# Interface substitutions in a minibinder against a DUF1697 protein

The target was a DUF1697 domain-containing protein from Pseudomonadota.

Target sequence: MNTQTFIAFLRGVMPSGKNAVKMADIRRVLSDSGLQNVRTWIQSGNIAFETASSAADSAAHIHERLQTQLNVDLAVIVKTPAELQQILAENPFTGEAYDGKRVFFALANQPLADTAGLAAQDFGDEKLRICPQAAYMYIPQDASRSKLGNAFLEKQLGIRLTTRNENTLRKMITF

Starting binder sequence: MDKEVKKIVSSVLSKYKGYYSKEKLEKAYKKLVKIGKKGYSVKEAFESLVDDNPDELNEFLKQ

Every structure and binding outcome here came from a computed prediction of the interface, not from measurement.

## The binder's position 19 loop and helices 3 and 4

Carrying Y19E+S48Y+D55T+F60L, the binder was predicted to bind far less readily than the starting design. Binder Tyr19 had hydrogen-bonded to target Asp99 and rested against Arg102 and Pro140, while binder Ser48, Asp55 and Phe60 had met target Gln43, Gly149 to Ala151, and Pro15, respectively. A glutamate near target Asp99 may have been repelled, but the variant could not be placed reliably and no substitution was isolated.

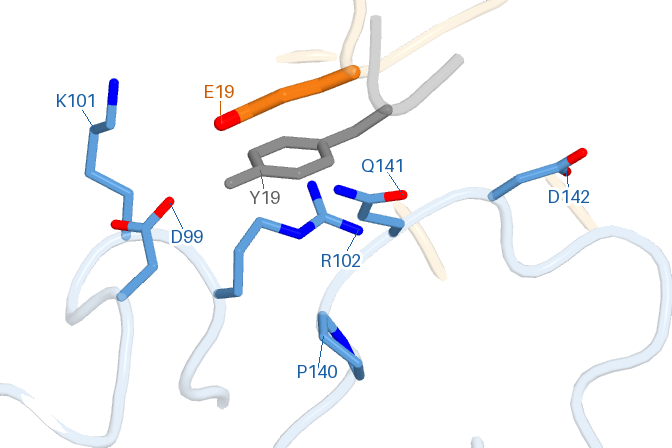
Y19E is shown near target Asp99, Arg102 and Pro140, with the old side chain gray, the new one orange and target residues blue. Dashes in these pictures mark polar contacts in a single prediction; only those that persist from model to model count as bonds in the text.

For the Y19F+K24E+D55E+N58D variant, predicted affinity fell relative to the starting design. Binder position 19 lost its hydroxyl, and binder Lys24, which had hydrogen-bonded to target Ser144, was reversed in charge. Losing these polar contacts was a plausible cause, although no dependable model of the complex emerged.

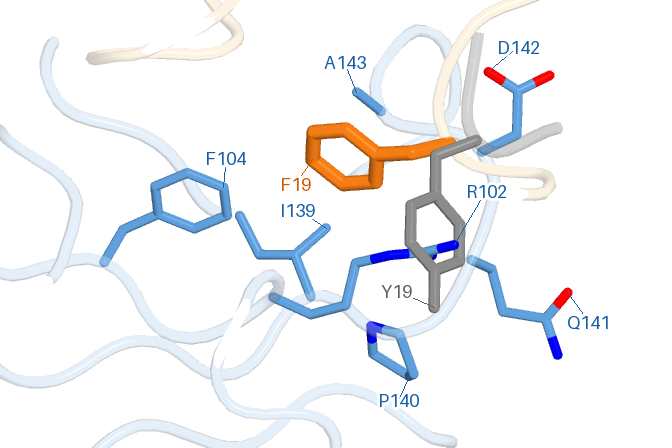
Y19F is shown beside target Arg102, Pro140 and Asp142.

D55Q left predicted binding essentially as it was. In binder helix 4, Asp55 had hydrogen-bonded to the backbone of target Asn150 and Ala151. Glutamine bonded to the backbone of Leu148 instead and stayed against Gly149, apparently an even exchange. It was not retained.

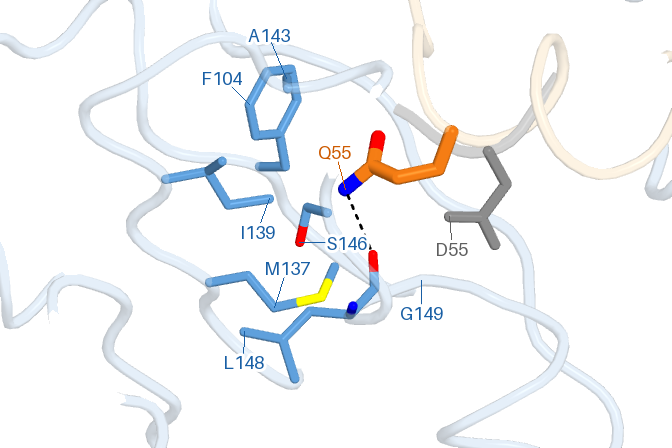
D55Q is shown with target Leu148 and Gly149.

The K15V+E23K+D52N variant was expected to bind more weakly than the starting design. In binder helix 3, Asp52 had formed a salt bridge with target Arg164 and hydrogen bonds with Ser44 and Asn46. Neutral asparagine kept the Ser44 bond and reached Thr168, but gave up the salt bridge and the Asn46 bond. Binder Val15 lay against target Lys101, Lys23 had no stable partner, and binder contacts with target Pro15 and Ser16 were lost elsewhere, so the cost could not be assigned to position 52.

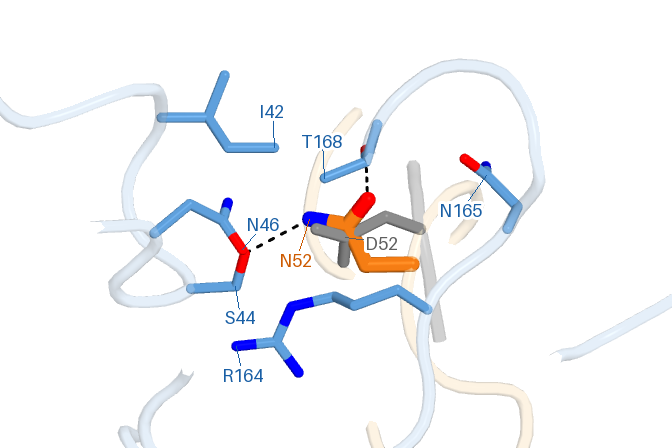
D52N is shown among target Ser44, Asn46, Arg164 and Thr168.

With K15D+Y19D+S21K+D52T in place, predicted binding fell sharply, and the binder's placement became uncertain. The substitutions removed the salt bridge to target Arg164 and put a carboxylate at binder position 19, near target Asp99. They also altered binder Ser21, whose backbone had bonded to target Asp142. Any of these could have contributed.

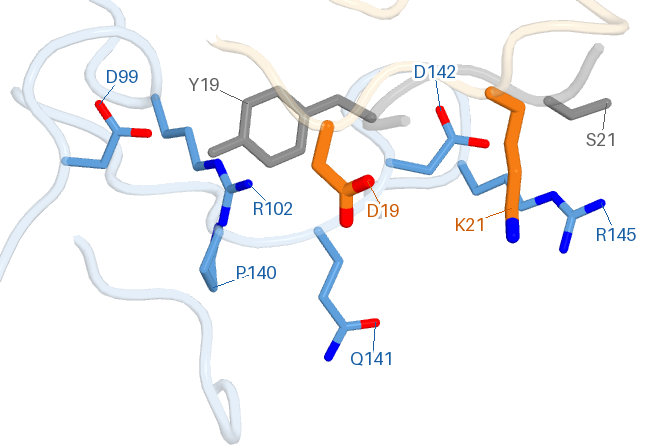
Y19D and S21K are shown near target Asp99, Arg102 and Asp142.

The D52I variant's modelled grip on the target was looser than the starting design's. No reliable bound arrangement was obtained, but an isoleucine side chain cannot reproduce the aspartate's bonds to target Ser44, Asn46 and Arg164. A branched hydrocarbon probably suited this polar site poorly.

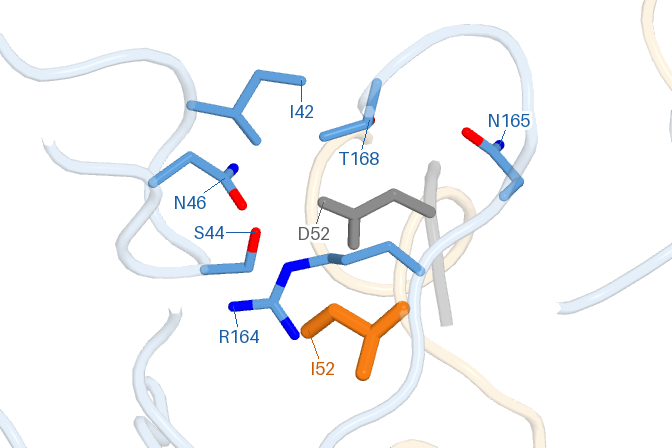
D52I, overlaid on the earlier design's pose, is shown with target Ser44, Asn46 and Arg164.

## The binder's outer surface and the target patch around Phe104

Bearing V5I+E23K+E26K, the binder was predicted to bind about as before. These positions in binder helices 1 and 2 made no lasting target contact in either form, which probably explained why even charge reversals were tolerated. The substitutions were not carried forward.

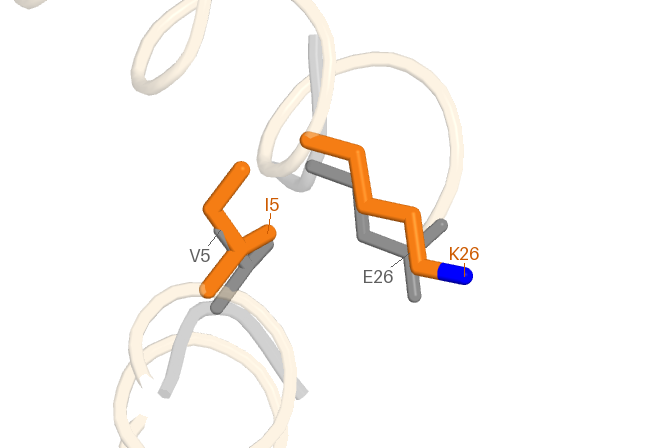
V5I and E26K are shown, with no target residue close enough to draw.

For the D55L variant, computed affinity stayed roughly level. Leucine gave up the hydrogen bonds to the backbone of target Asn150 and Ala151 and settled against Phe104, Met137, Ile139, Ala143 and Gly149. Hydrophobic packing seemed to offset the lost polar contacts without surpassing them, and binder Asp55 was kept.

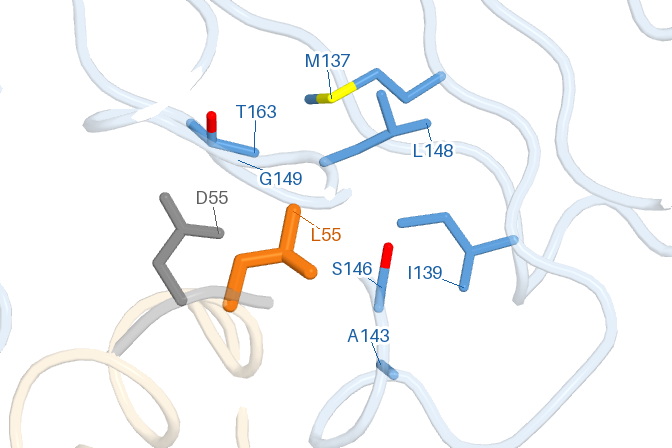
D55L is shown with target Met137, Ile139, Ala143 and Gly149.

L32V+P54T+E59Y+Q63F greatly reduced predicted binding. Binder Pro54 had sat against target Phe104, Ile139 and Thr163, and binder Glu59 had paired with target Arg11. Binder Leu32 and Gln63 had contacted the target loop from Met14 to Ser16. With several sites disturbed and no trustworthy complex, the causes could not be separated.

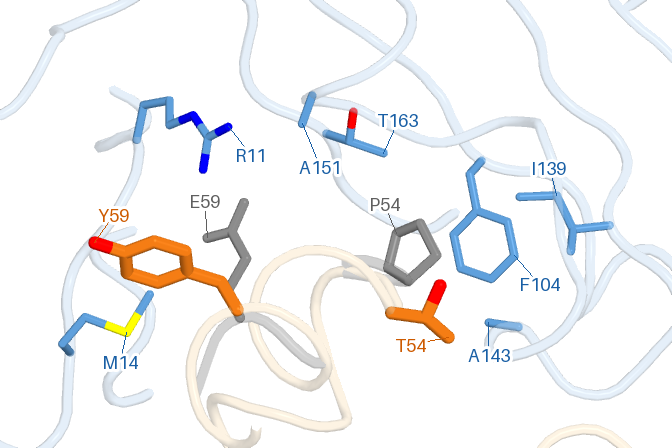
P54T and E59Y are shown with target Arg11, Phe104, Ile139 and Thr163.

## The target's Met14 loop and the polar site around Asn165

The Y19L+G39E+D52N+E56F variant was expected to bind far more tightly than the starting design, and it became the best design so far. Binder Glu56 had touched target Met14, whereas Phe56 covered both Met14 and Pro15, a nonpolar surface suited to an aromatic ring. Binder Leu19 stayed against target Arg102 and made a backbone hydrogen bond with Asp142, while binder Glu39 reached target Lys22. Binder Asn52 bonded to target Thr168 and the Asn165 backbone.

All four substitutions were carried forward, but none could be credited individually. D52N had also appeared in a variant predicted to be weaker, illustrating how little a combined result says about one member.

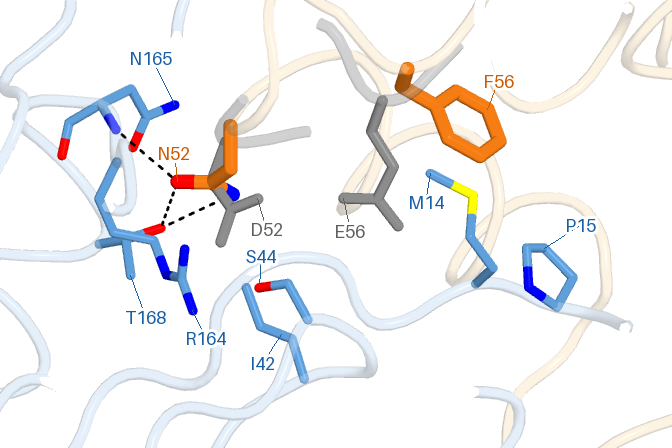
D52N and E56F are shown with target Met14, Pro15, Asn165 and Thr168.

With K38I+Y40N+D51S+L57Q added, predicted binding fell far below that of the best design so far. Binder Tyr40 had leaned on target Gln43, a contact that asparagine did not maintain. Binder Ser51 preserved the backbone bond to target Asn165, binder Gln57 met target Ser144, and position 38 still lacked a stable contact. These modest changes did not explain so large a drop.

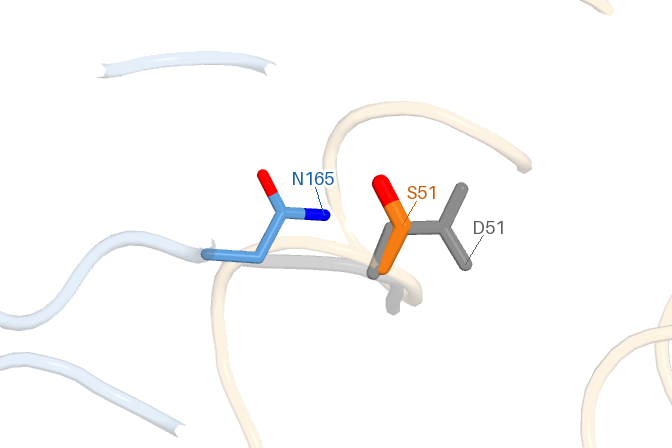
D51S is shown beside target Asn165.

The N52T variant's predicted grip was much looser than that of the best design so far. Threonine remained against target Arg164 and bonded to Ser44 and the Asn165 backbone, but lost the hydrogen bond to Thr168. Elsewhere, binder Ser21 lost its bond to target Asp142. Together with D52I, this suggested that the site disfavored side chains branched at the beta carbon, even polar ones.

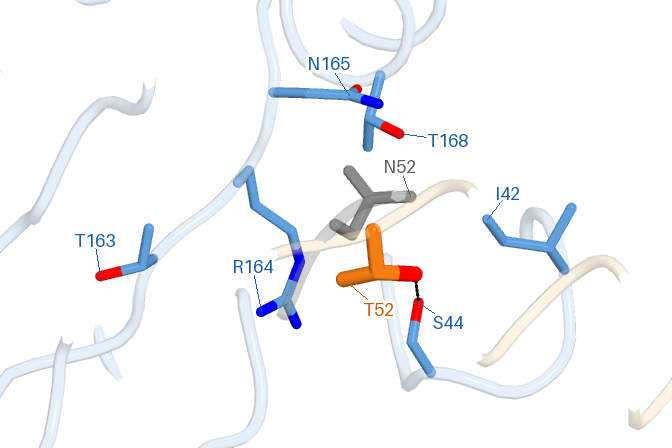
N52T is shown among target Ser44, Arg164, Asn165 and Thr168.

Given E39G+S41L+L49K, the binder was predicted to bind more readily, and this variant became the best design so far. In binder helix 3, Leu49 had contacted target Pro15 and Ser44. Lysine kept the Pro15 contact and added a hydrogen bond to the Gln43 backbone, consistent with a long nonpolar stem ending in a donor group. Binder Glu59 also regained its salt bridge to target Arg11, absent from the preceding best design. Neither Gly39, a return to the starting residue, nor Leu41 engaged the target, so Lys49 was a plausible but unproven source of the gain.

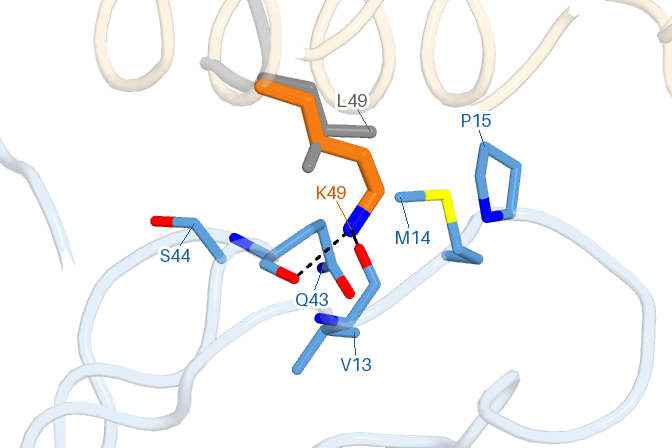
L49K is shown with target Pro15, Gln43 and Ser44.

## Contacts at target Arg11 and Ile42

For the N53D+N58K+E59K variant, predicted affinity fell relative to the best design so far. Binder positions 53 and 58 had little target contact before or after, whereas Lys59 lost the salt bridge to target Arg11. Replacing a complementary charge with a like one may have been responsible, although hydrogen bonds from binder Ser21 and Lys49 also disappeared.

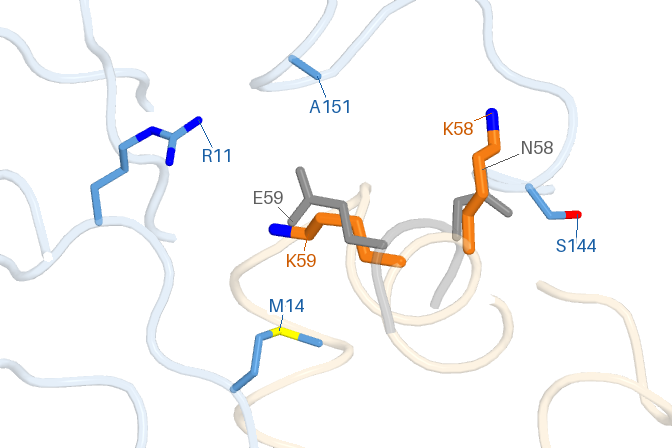
E59K and N58K are shown with target Arg11, Met14 and Ser144.

S48I alone strongly reduced predicted binding. Both serine and isoleucine at this position in binder helix 3 lay against target Ile42, so the contacts did not account for the result. One possibility was that the helix approached the target too closely to accommodate a bulkier side chain.

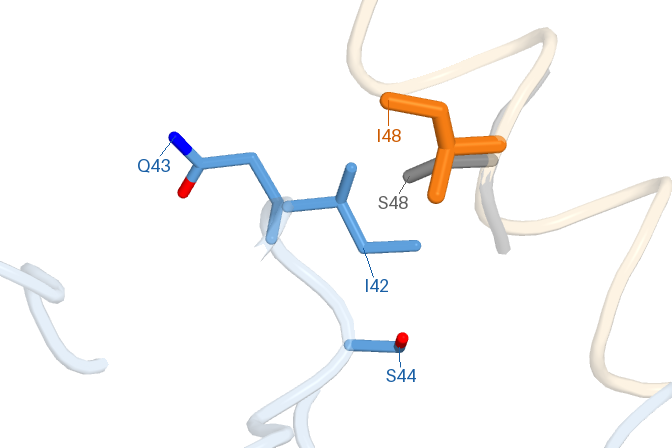
S48I is shown beside target Ile42, Gln43 and Ser44.

## Binder loops near target Lys101 and Pro15

The L19R variant was expected to bind more tightly, and it became the best design so far. Like leucine, binder Arg19 rested on target Arg102 and shared a backbone hydrogen bond with Ala143. It also lay along target Lys101 and bonded to its backbone, while binder Gly18 took over a backbone bond to Arg102. Because these target neighbors were themselves basic, reach and hydrogen bonding seemed a likelier explanation than direct charge pairing.

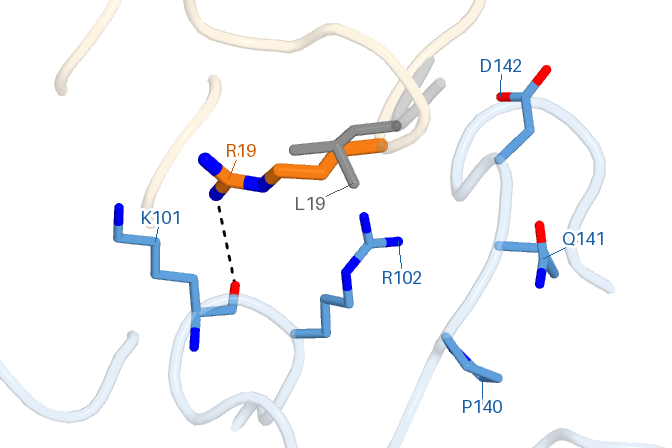
L19R is shown with target Lys101, Arg102 and Asp142.

With K37V in place, predicted binding fell, and the substitution was not kept. Binder Lys37, in a loop, had only grazed target Pro15, and valine made no stable contact. The bond from binder Ser21 to target Ser144 and the salt bridge from binder Glu59 to target Arg11 were both lost, suggesting an indirect effect on the binder's shape or seating.

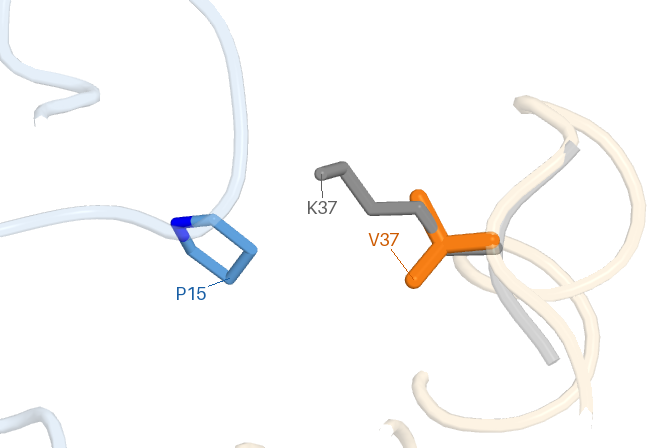
K37V is shown near target Pro15.

## The interface as a whole

The best design overall carried Y19R+S41L+L49K+D52N+E56F. It had a confidently modelled interface and was predicted to bind far better than the starting design.

Final binder sequence: MDKEVKKIVSSVLSKYKGRYSKEKLEKAYKKLVKIGKKGYLVKEAFESKVDNNPDFLNEFLKQ

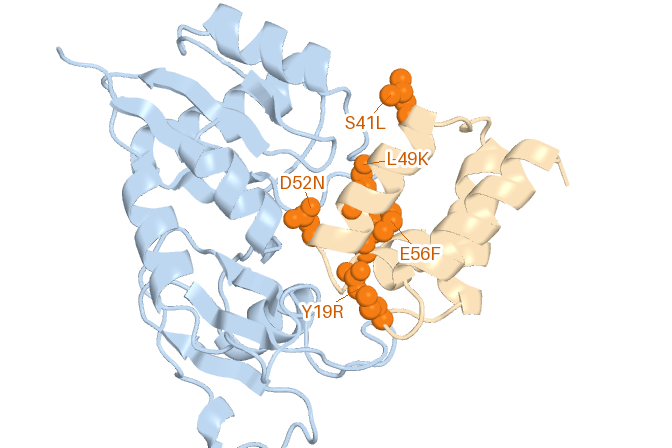
The whole final complex is shown with the target pale blue, the binder pale orange and side chains that differ from the start as orange spheres.

The predictions favored nonpolar cover for target Met14 and Pro15, supplied by binder Phe56, Phe60, Leu32 and Lys49, with the lysine also bonding to the target Gln43 backbone. At binder position 52, they favored a short polar side chain without beta branching, such as asparagine, facing target Arg164, Asn165 and Thr168. Single substitutions supported a small residue at binder position 48 and arginine over leucine at 19, in a loop whose backbone bonded to target Arg102 and Asp142 to Ser144. Combined variants gave less direct support for keeping binder Pro54 against target Phe104 and Ile139, and an acid at binder position 59 opposite target Arg11.

Binder position 55 accepted aspartate, glutamine or leucine, and the outlying positions 5, 23 and 26 tolerated change. The predictions disfavored isoleucine or threonine at 52, isoleucine at 48 and valine at 37. Acidic residues at 19 and lysine at 59 also appeared best avoided, although they were tested only alongside other substitutions.